# Fitting a nanobody to a DUF424 family protein

A phenylalanine in a helix, among residues drawn mostly from strands, marked the site on this target, a DUF424 family protein from a Euryarchaeota archaeon. All structures and binding effects here were predicted by a model, and experiments might show something different.

Target sequence: MIIRIFKRGKEIVLAACDWDLLGKTLRSGEIKLHVSKKFYGEEPGDREALVAGLRSCTTANLVGERVVRIAVDAGFIDEGGIIVIEGVPHAQLFKMI

Starting nanobody: QVQLVESGGGLVQAGGSLRLSCAASRRVAFSYSMAWFRQAPGKEREFVAKIYPFGVMETYGDSVKGRFTISRDNAEYLVYLQMDSLKPEDTAVYYCAAASRGSFSTRAEAFDYWGQGTQVTVSS

This is the structural model for those sequences.
Amino acid sequence: MIIRIFKRGKEIVLAACDWDLLGKTLRSGEIKLHVSKKFYGEEPGDREALVAGLRSCTTANLVGERVVRIAVDAGFIDEGGIIVIEGVPHAQLFKMI
Amino acid sequence: QVQLVESGGGLVQAGGSLRLSCAASRRVAFSYSMAWFRQAPGKEREFVAKIYPFGVMETYGDSVKGRFTISRDNAEYLVYLQMDSLKPEDTAVYYCAAASRGSFSTRAEAFDYWGQGTQVTVSS
């Protein structure tokens, strides 16, 4: 998994994707999703790092079956908050402040 | 307290191009979803395009697919709608809209803030 945590304005952003997706643009109908190295970074991480990032972030952008499944299993994302683009799940998380 | 101001509307011949701009009054524009809607006289408001927070994702209405491109300028806090291959059917008032929290909805009810609109007229 690729995991990046950074600040942008008031937000603490978690960007995470499955490794094999990094650098791709995914398309489904009229939707385009950019899995850019600039946003997601290139740093590898594990399940524990992802869950820790999900706890500390104010917002998250998650792309990939592994990343999204971990977030669902850890109770951060419900199934209704997932869309599928080229067979790849994508979820966004926004915490109440 | 987000204020949205559209610009770039005008009269253009069919087959031509036009670029609309939407300026947000606050830097929160990166963390907001931004969208364009349009309304022709006597018709319902129609979804045109949406760009998601941080510009990681965008989507388009069926009627503008392949002709219109939504983008953003992070340095200027601007959202653009590039409209190419314009048709008389694209004649409408174009509205910029913003939503403060993540939603995959393209329905007008999902958007909290609206601009006043800019007129686009495409002559045959």

Numbering runs sequentially along each chain, without an antibody scheme, and residues belong to the binder unless marked as the target's.

At the start, that phenylalanine, target F39, lay against F54 and V56 of CDR2. The backbones of V56, E58 and Y60 hydrogen-bonded to those of target H34, K32 and E30, respectively, much as neighboring strands pair in a sheet. M57 rested among target I31, L33, I83 and H90, while F104 of CDR3 covered target I83, H90 and Q92.

## Trial 1: Y52K

Y52K left predicted binding essentially unchanged. The CDR2 tyrosine had only grazed target Q92, whereas lysine lay against it and formed a hydrogen bond. Losses elsewhere, including the contact of P53 with target F94 and the hydrogen bond from T59 to target E30, may have offset that gain. The starting design remained the running best.

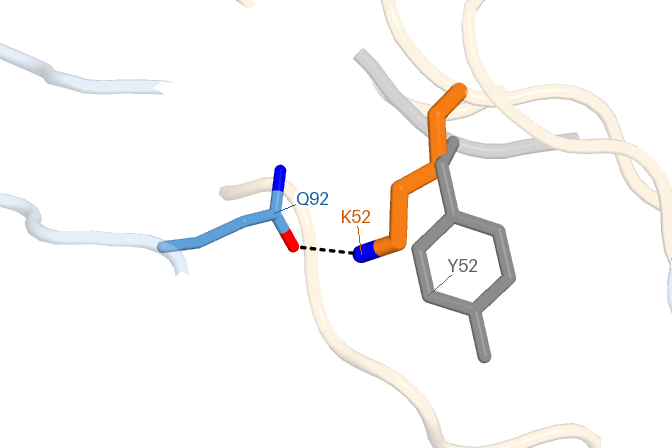
Y52K beside target Q92, with the old side chain in gray, the new one in orange and the target in blue. Dashes in these pictures mark polar contacts in a single prediction; the text counts only contacts that most of the models share.

## Trial 2: R101S, G102E and F104W

Together, R101S, G102E and F104W reduced predicted binding. In CDR3, R101 and G102 had brushed target F94, and F104 had covered the patch around target I83. The variant could not be placed reliably, so its contacts offered no explanation, and no single replacement could be blamed.

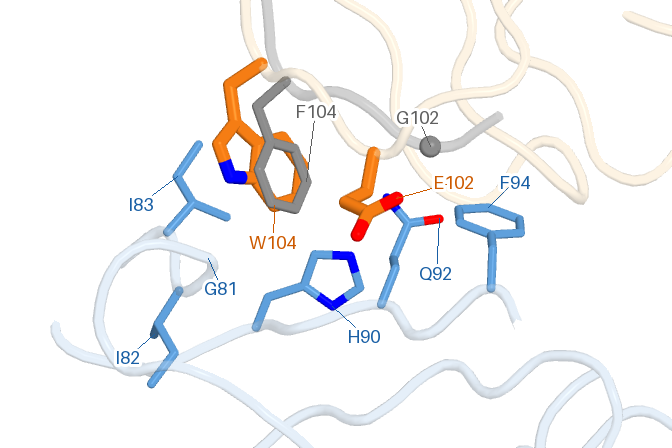
F104W and G102E with target I83, H90, Q92 and F94.

## Trial 3: F54A

With F54A, predicted binding was reduced. The phenylalanine had rested against target R8, V13 and F39, a surface that alanine's methyl group was probably too small to cover. No dependable pose emerged for the variant.

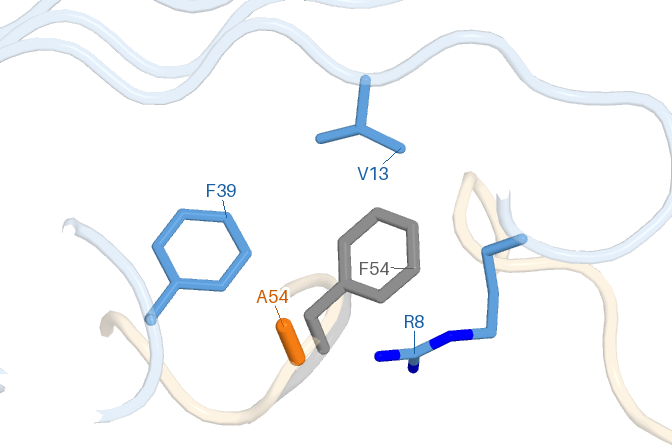
F54A with target R8, V13 and F39.

## Trial 4: F54N and G102V

Combining F54N and G102V greatly reduced predicted binding, and the binder's placement became uncertain. A polar amide would be a poor partner for target V13 and F39, although the added bulk of V102 near target F94 could also have contributed.

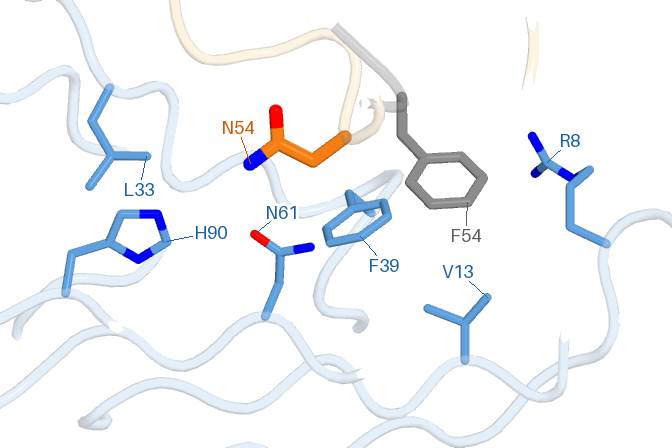
F54N laid onto the earlier design's pose, near target R8, V13 and F39.

## Trial 5: F54V

F54V on its own sharply reduced predicted binding. Valine kept the position nonpolar, yet no reliable complex resulted. Hydrophobicity alone therefore seemed insufficient, and spanning target R8, V13 and F39 probably took the reach and flat face of a ring.

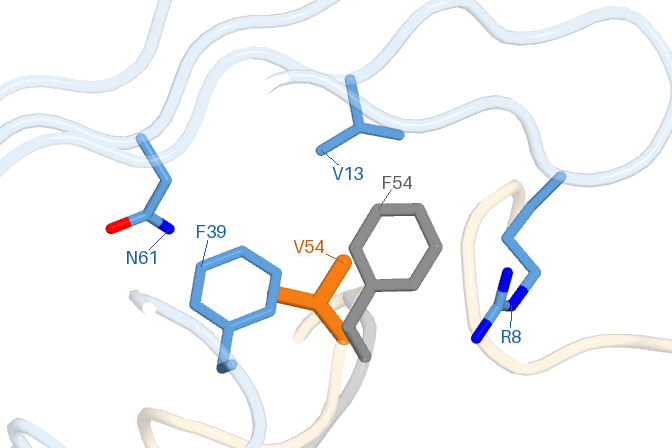
F54V with target R8, V13, F39 and N61.

## Trial 6: M34F

Predicted binding was about the same after M34F. Neither side chain at this CDR1 position made a lasting contact with the target, and the replacement was not kept.

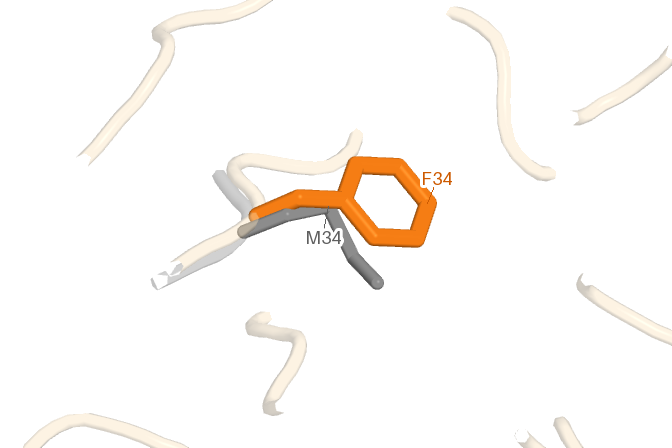
M34F, with no target residue near enough to be drawn.

## Trial 7: G55T

The replacement G55T greatly reduced predicted binding. G55 had only skimmed target H34, and the variant had no trustworthy pose. Glycine allows backbone angles that threonine disfavors, so the cost may have come from distorting CDR2 between F54 and V56.

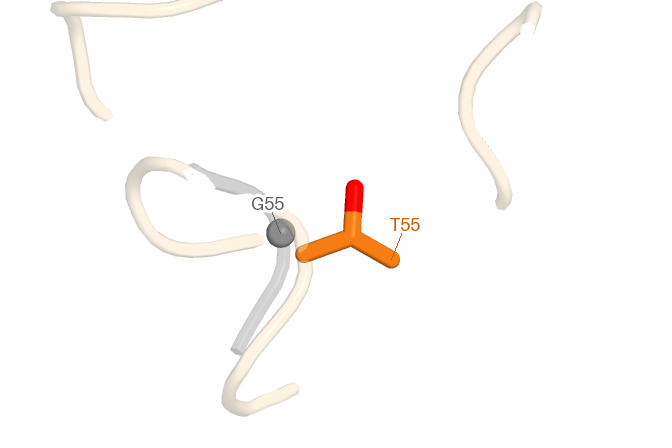
G55T, with no target residue close enough to appear.

## Trial 8: V56G

V56G left predicted binding much reduced. Valine had leaned on target F39 while its backbone paired with target H34. The variant could not be positioned with confidence, but glycine would remove the nonpolar side chain and might loosen the paired backbone.

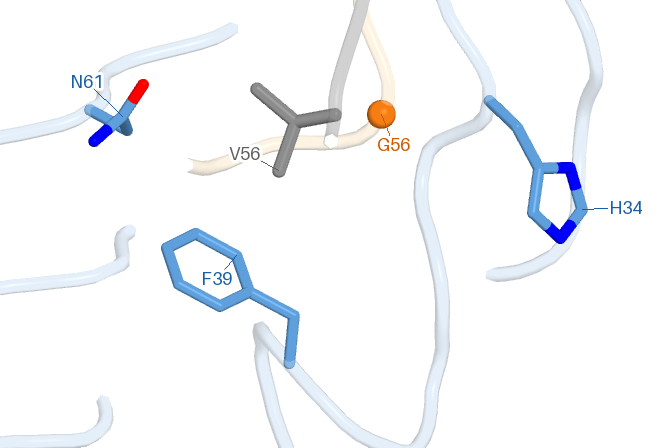
V56G with target H34, F39 and N61.

## Trial 9: G55I and R101W

Predicted binding was strongly reduced by G55I with R101W. The original residues had made only glancing contact with target H34 and F94, respectively, and the new ones could not be located reliably. The result fitted a need for glycine at position 55, though the tryptophan's share was unknown.

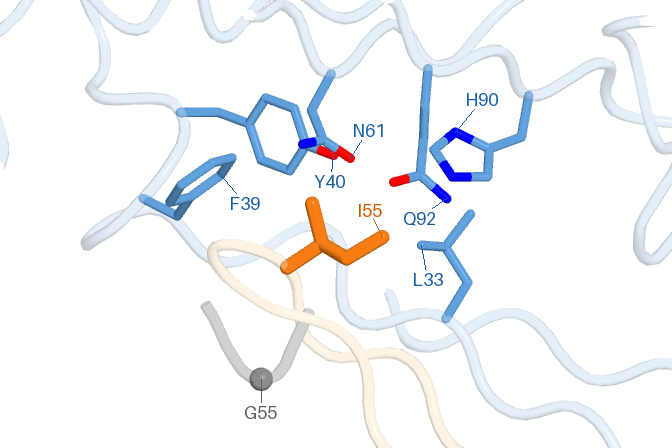
G55I laid onto the earlier design's pose, near target L33, F39 and Y40.

## Trial 10: S103G and F104Y

S103G and F104Y together improved predicted binding. Y104 kept the ring contacts with target I83, H90 and Q92, and added hydrogen bonds to the target's H90 side chain and its backbone at H90, A91 and Q92. G103 lightly touched target Q92, where serine had made no steady contact.

The new hydroxyl was a plausible source of the gain, though this trial did not separate the replacements. M57 lost contact with target H90, and K65 lost its salt bridge to target E30. Both replacements entered the running best.

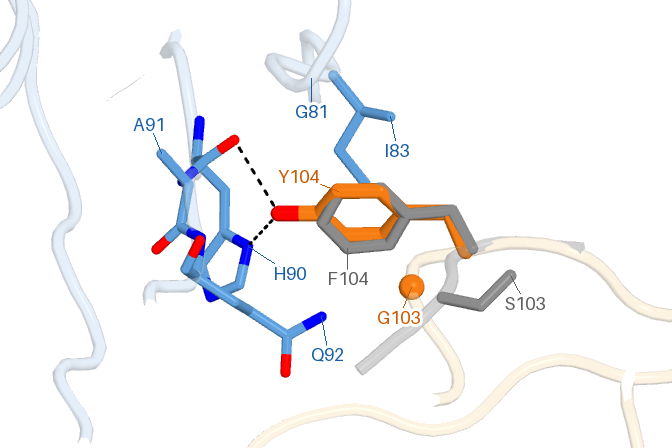
F104Y and S103G with target I83, H90, A91 and Q92.

## Trial 11: E58M and Y104T

With E58M and Y104T, predicted binding was greatly reduced. M58 kept the backbone pairing with target K32 but lost glutamate's packing against target K32 and H34, along with its hydrogen bond to the latter. T104 held none of the tyrosine's contacts, probably because it was too short. New contacts elsewhere, including a salt bridge from R101 to target E11, did not compensate.

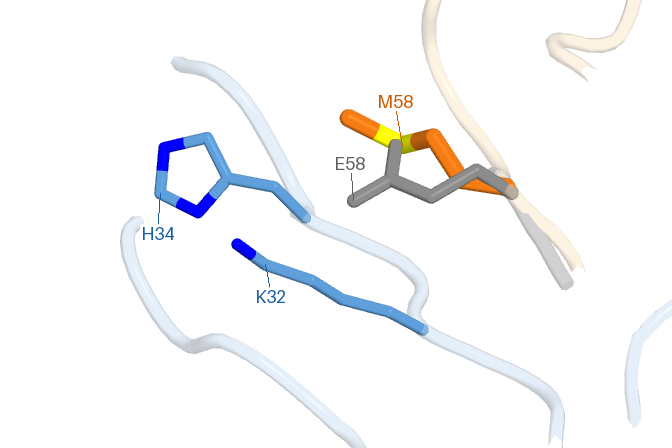
E58M with target K32 and H34.

## Trial 12: F54Y

F54Y made no appreciable difference to predicted binding. In the running best, F54 lay against target V13 and F39. Tyrosine retained both and also reached target R8, while R101 slipped off target F94. The position appeared to accept either ring, and phenylalanine stayed.

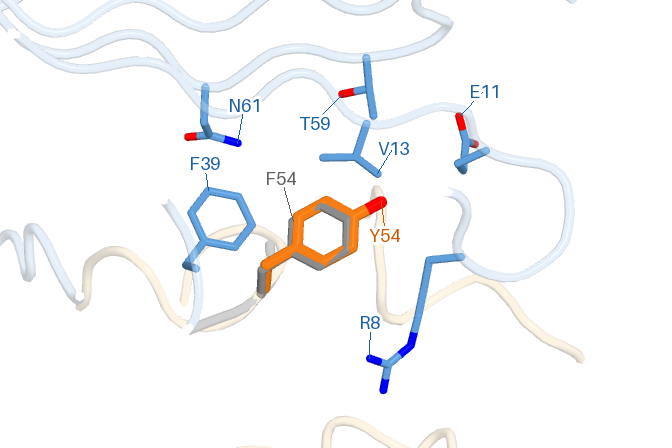
F54Y with target R8, V13, F39 and their neighbors.

## Trial 13: Y52H

Predicted binding improved with Y52H. Tyrosine had grazed target Q92 and histidine made no steady contact, so the benefit was probably indirect. M57 regained target H90, and R101 formed a salt bridge with target E11 and a hydrogen bond to the backbone of target T58, although T59 left target I31. The smaller ring may have let the loops settle differently. H52 joined the running best.

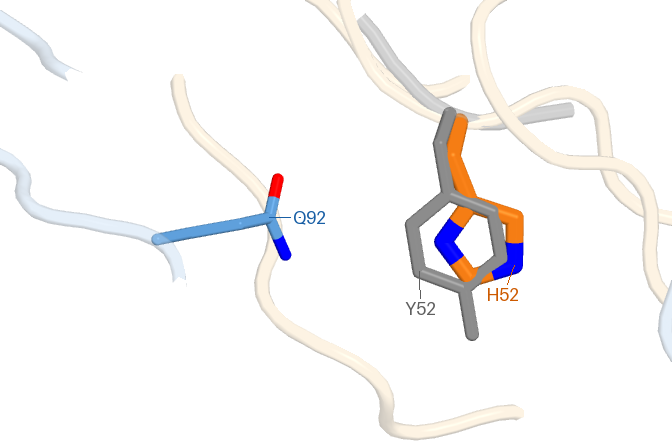
Y52H beside target Q92.

## Trial 14: F30G and G103V

The pair F30G and G103V greatly reduced predicted binding. F30 in CDR1 had rested on target R8, a contact that glycine lost, and V103 gave up the light touch on target Q92. R101 also lost its bonds to target E11 and T58. Although F54 and E76 picked up target R8, the missing ring, an altered CDR3 or both apparently mattered more.

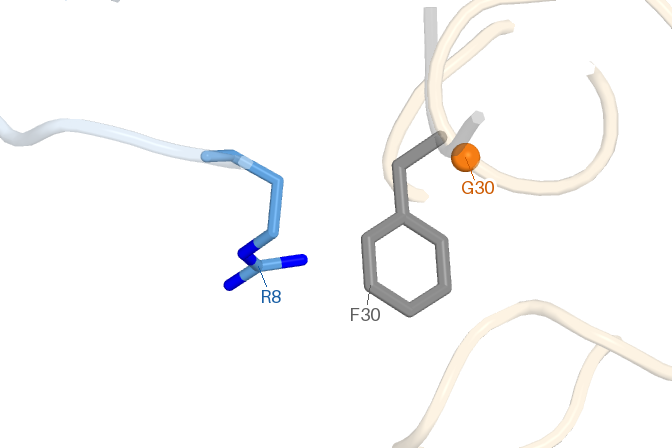
F30G beside target R8.

## Trial 15: F30P, E58G and Y104F

After F30P, E58G and Y104F, predicted binding was sharply reduced. P30 still met target R8, G58 still paired with the backbone of target K32, and F104 still covered its patch. However, the hydrogen bonds from position 58 to target H34 and from position 104 to target H90 disappeared, as did R101's contacts with target T58 and I97. This suggested that polar contacts mattered, though proline and glycine might also have disturbed the loops.

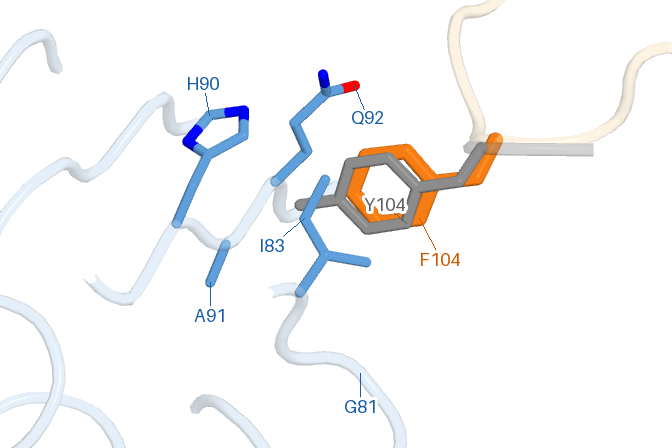
Y104F with target I83, H90, A91 and Q92.

## Trial 16: P53Q, F54V and E58Y

P53Q, F54V and E58Y jointly reduced predicted binding. Position 53 traded target F94 for target F39, while V54 lost the ring's contacts with target V13, F39 and T59. Y58 kept its backbone pairing but lacked the hydrogen bond to target H34. F30 gained contacts with target F6, V13 and F39, perhaps partly standing in for the missing ring.

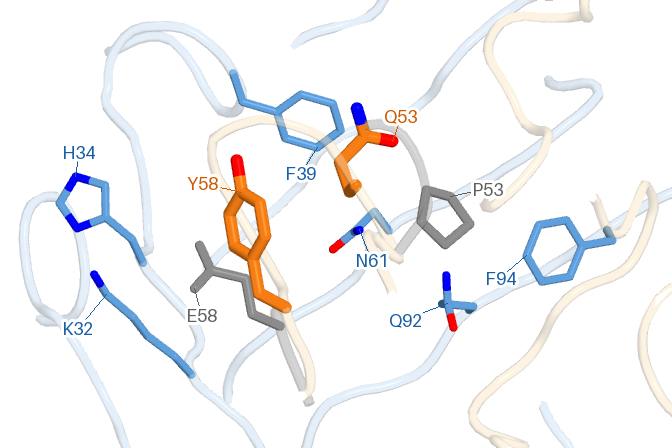
E58Y and P53Q with target K32, H34, F39 and F94.

## Trial 17: G55A, E58A and R101Y

Predicted binding was greatly reduced by G55A, E58A and R101Y. Arginine had formed a salt bridge with target E11, hydrogen-bonded to the backbone of target T58 and K95, and lain along target F94 and I97. The uncharged tyrosine met only target M96. Target H34 also lost its hydrogen bond from E58 and its faint contact with G55, so any of the replacements could have contributed.

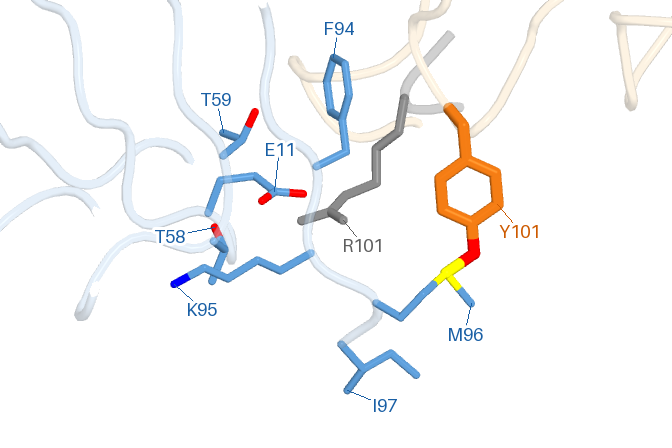
R101Y with target E11, T58, F94, K95, M96 and I97.

## Trial 18: A29S, P53A and A99V

A29S, P53A and A99V together improved predicted binding. Positions 29 in CDR1 and 99 in CDR3 had no steady target contact before or after, and A53 gave up proline's contact with target F94. The contacts did not explain the gain. All three replacements were carried forward.

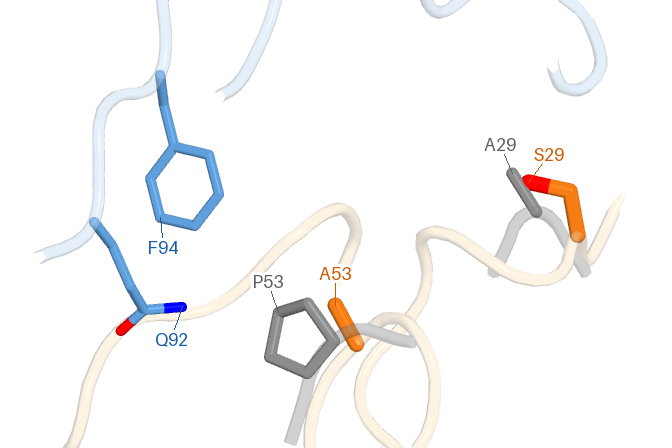
P53A and A29S with target Q92 and F94.

## The resulting design

The best design overall carried A29S, Y52H, P53A, A99V, S103G and F104Y. Its predicted binding was greatly improved over the start, and its interface was modelled with confidence.

Final sequence: QVQLVESGGGLVQAGGSLRLSCAASRRVSFSYSMAWFRQAPGKEREFVAKIHAFGVMETYGDSVKGRFTISRDNAEYLVYLQMDSLKPEDTAVYYCAAVSRGGYSTRAEAFDYWGQGTQVTVSS

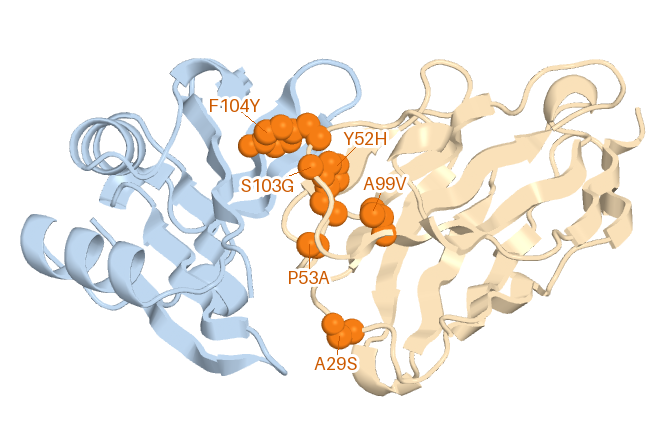
The whole final complex, with the target in pale blue, the binder in pale orange and side chains that differ from the start as orange spheres.

## What this target wants from a binder

The predictions favored a backbone paired with target H34, K32 and E30 through binder positions 56, 58 and 60. Around it, they favored phenylalanine or tyrosine at 54 against target V13 and F39, glycine at 55, and valine at 56. M57 supplied further nonpolar contact but was never varied.

In CDR3, the preferred designs had tyrosine at 104, combining ring packing with hydrogen bonds to target H90, and arginine at 101, offering a positive charge to target E11. Glutamate at 58 bonded to target H34, and phenylalanine at 30 covered target R8. These four positions changed only alongside others, so their individual importance remained an inference.

The predictions also favored histidine at 52 and the combination of S29, A53 and V99, none of which steadily touched the target. They argued against small or nonaromatic residues at 54, branched side chains at 55, glycine at 56, and combinations that stripped the polar contacts from 58, 101 or 104.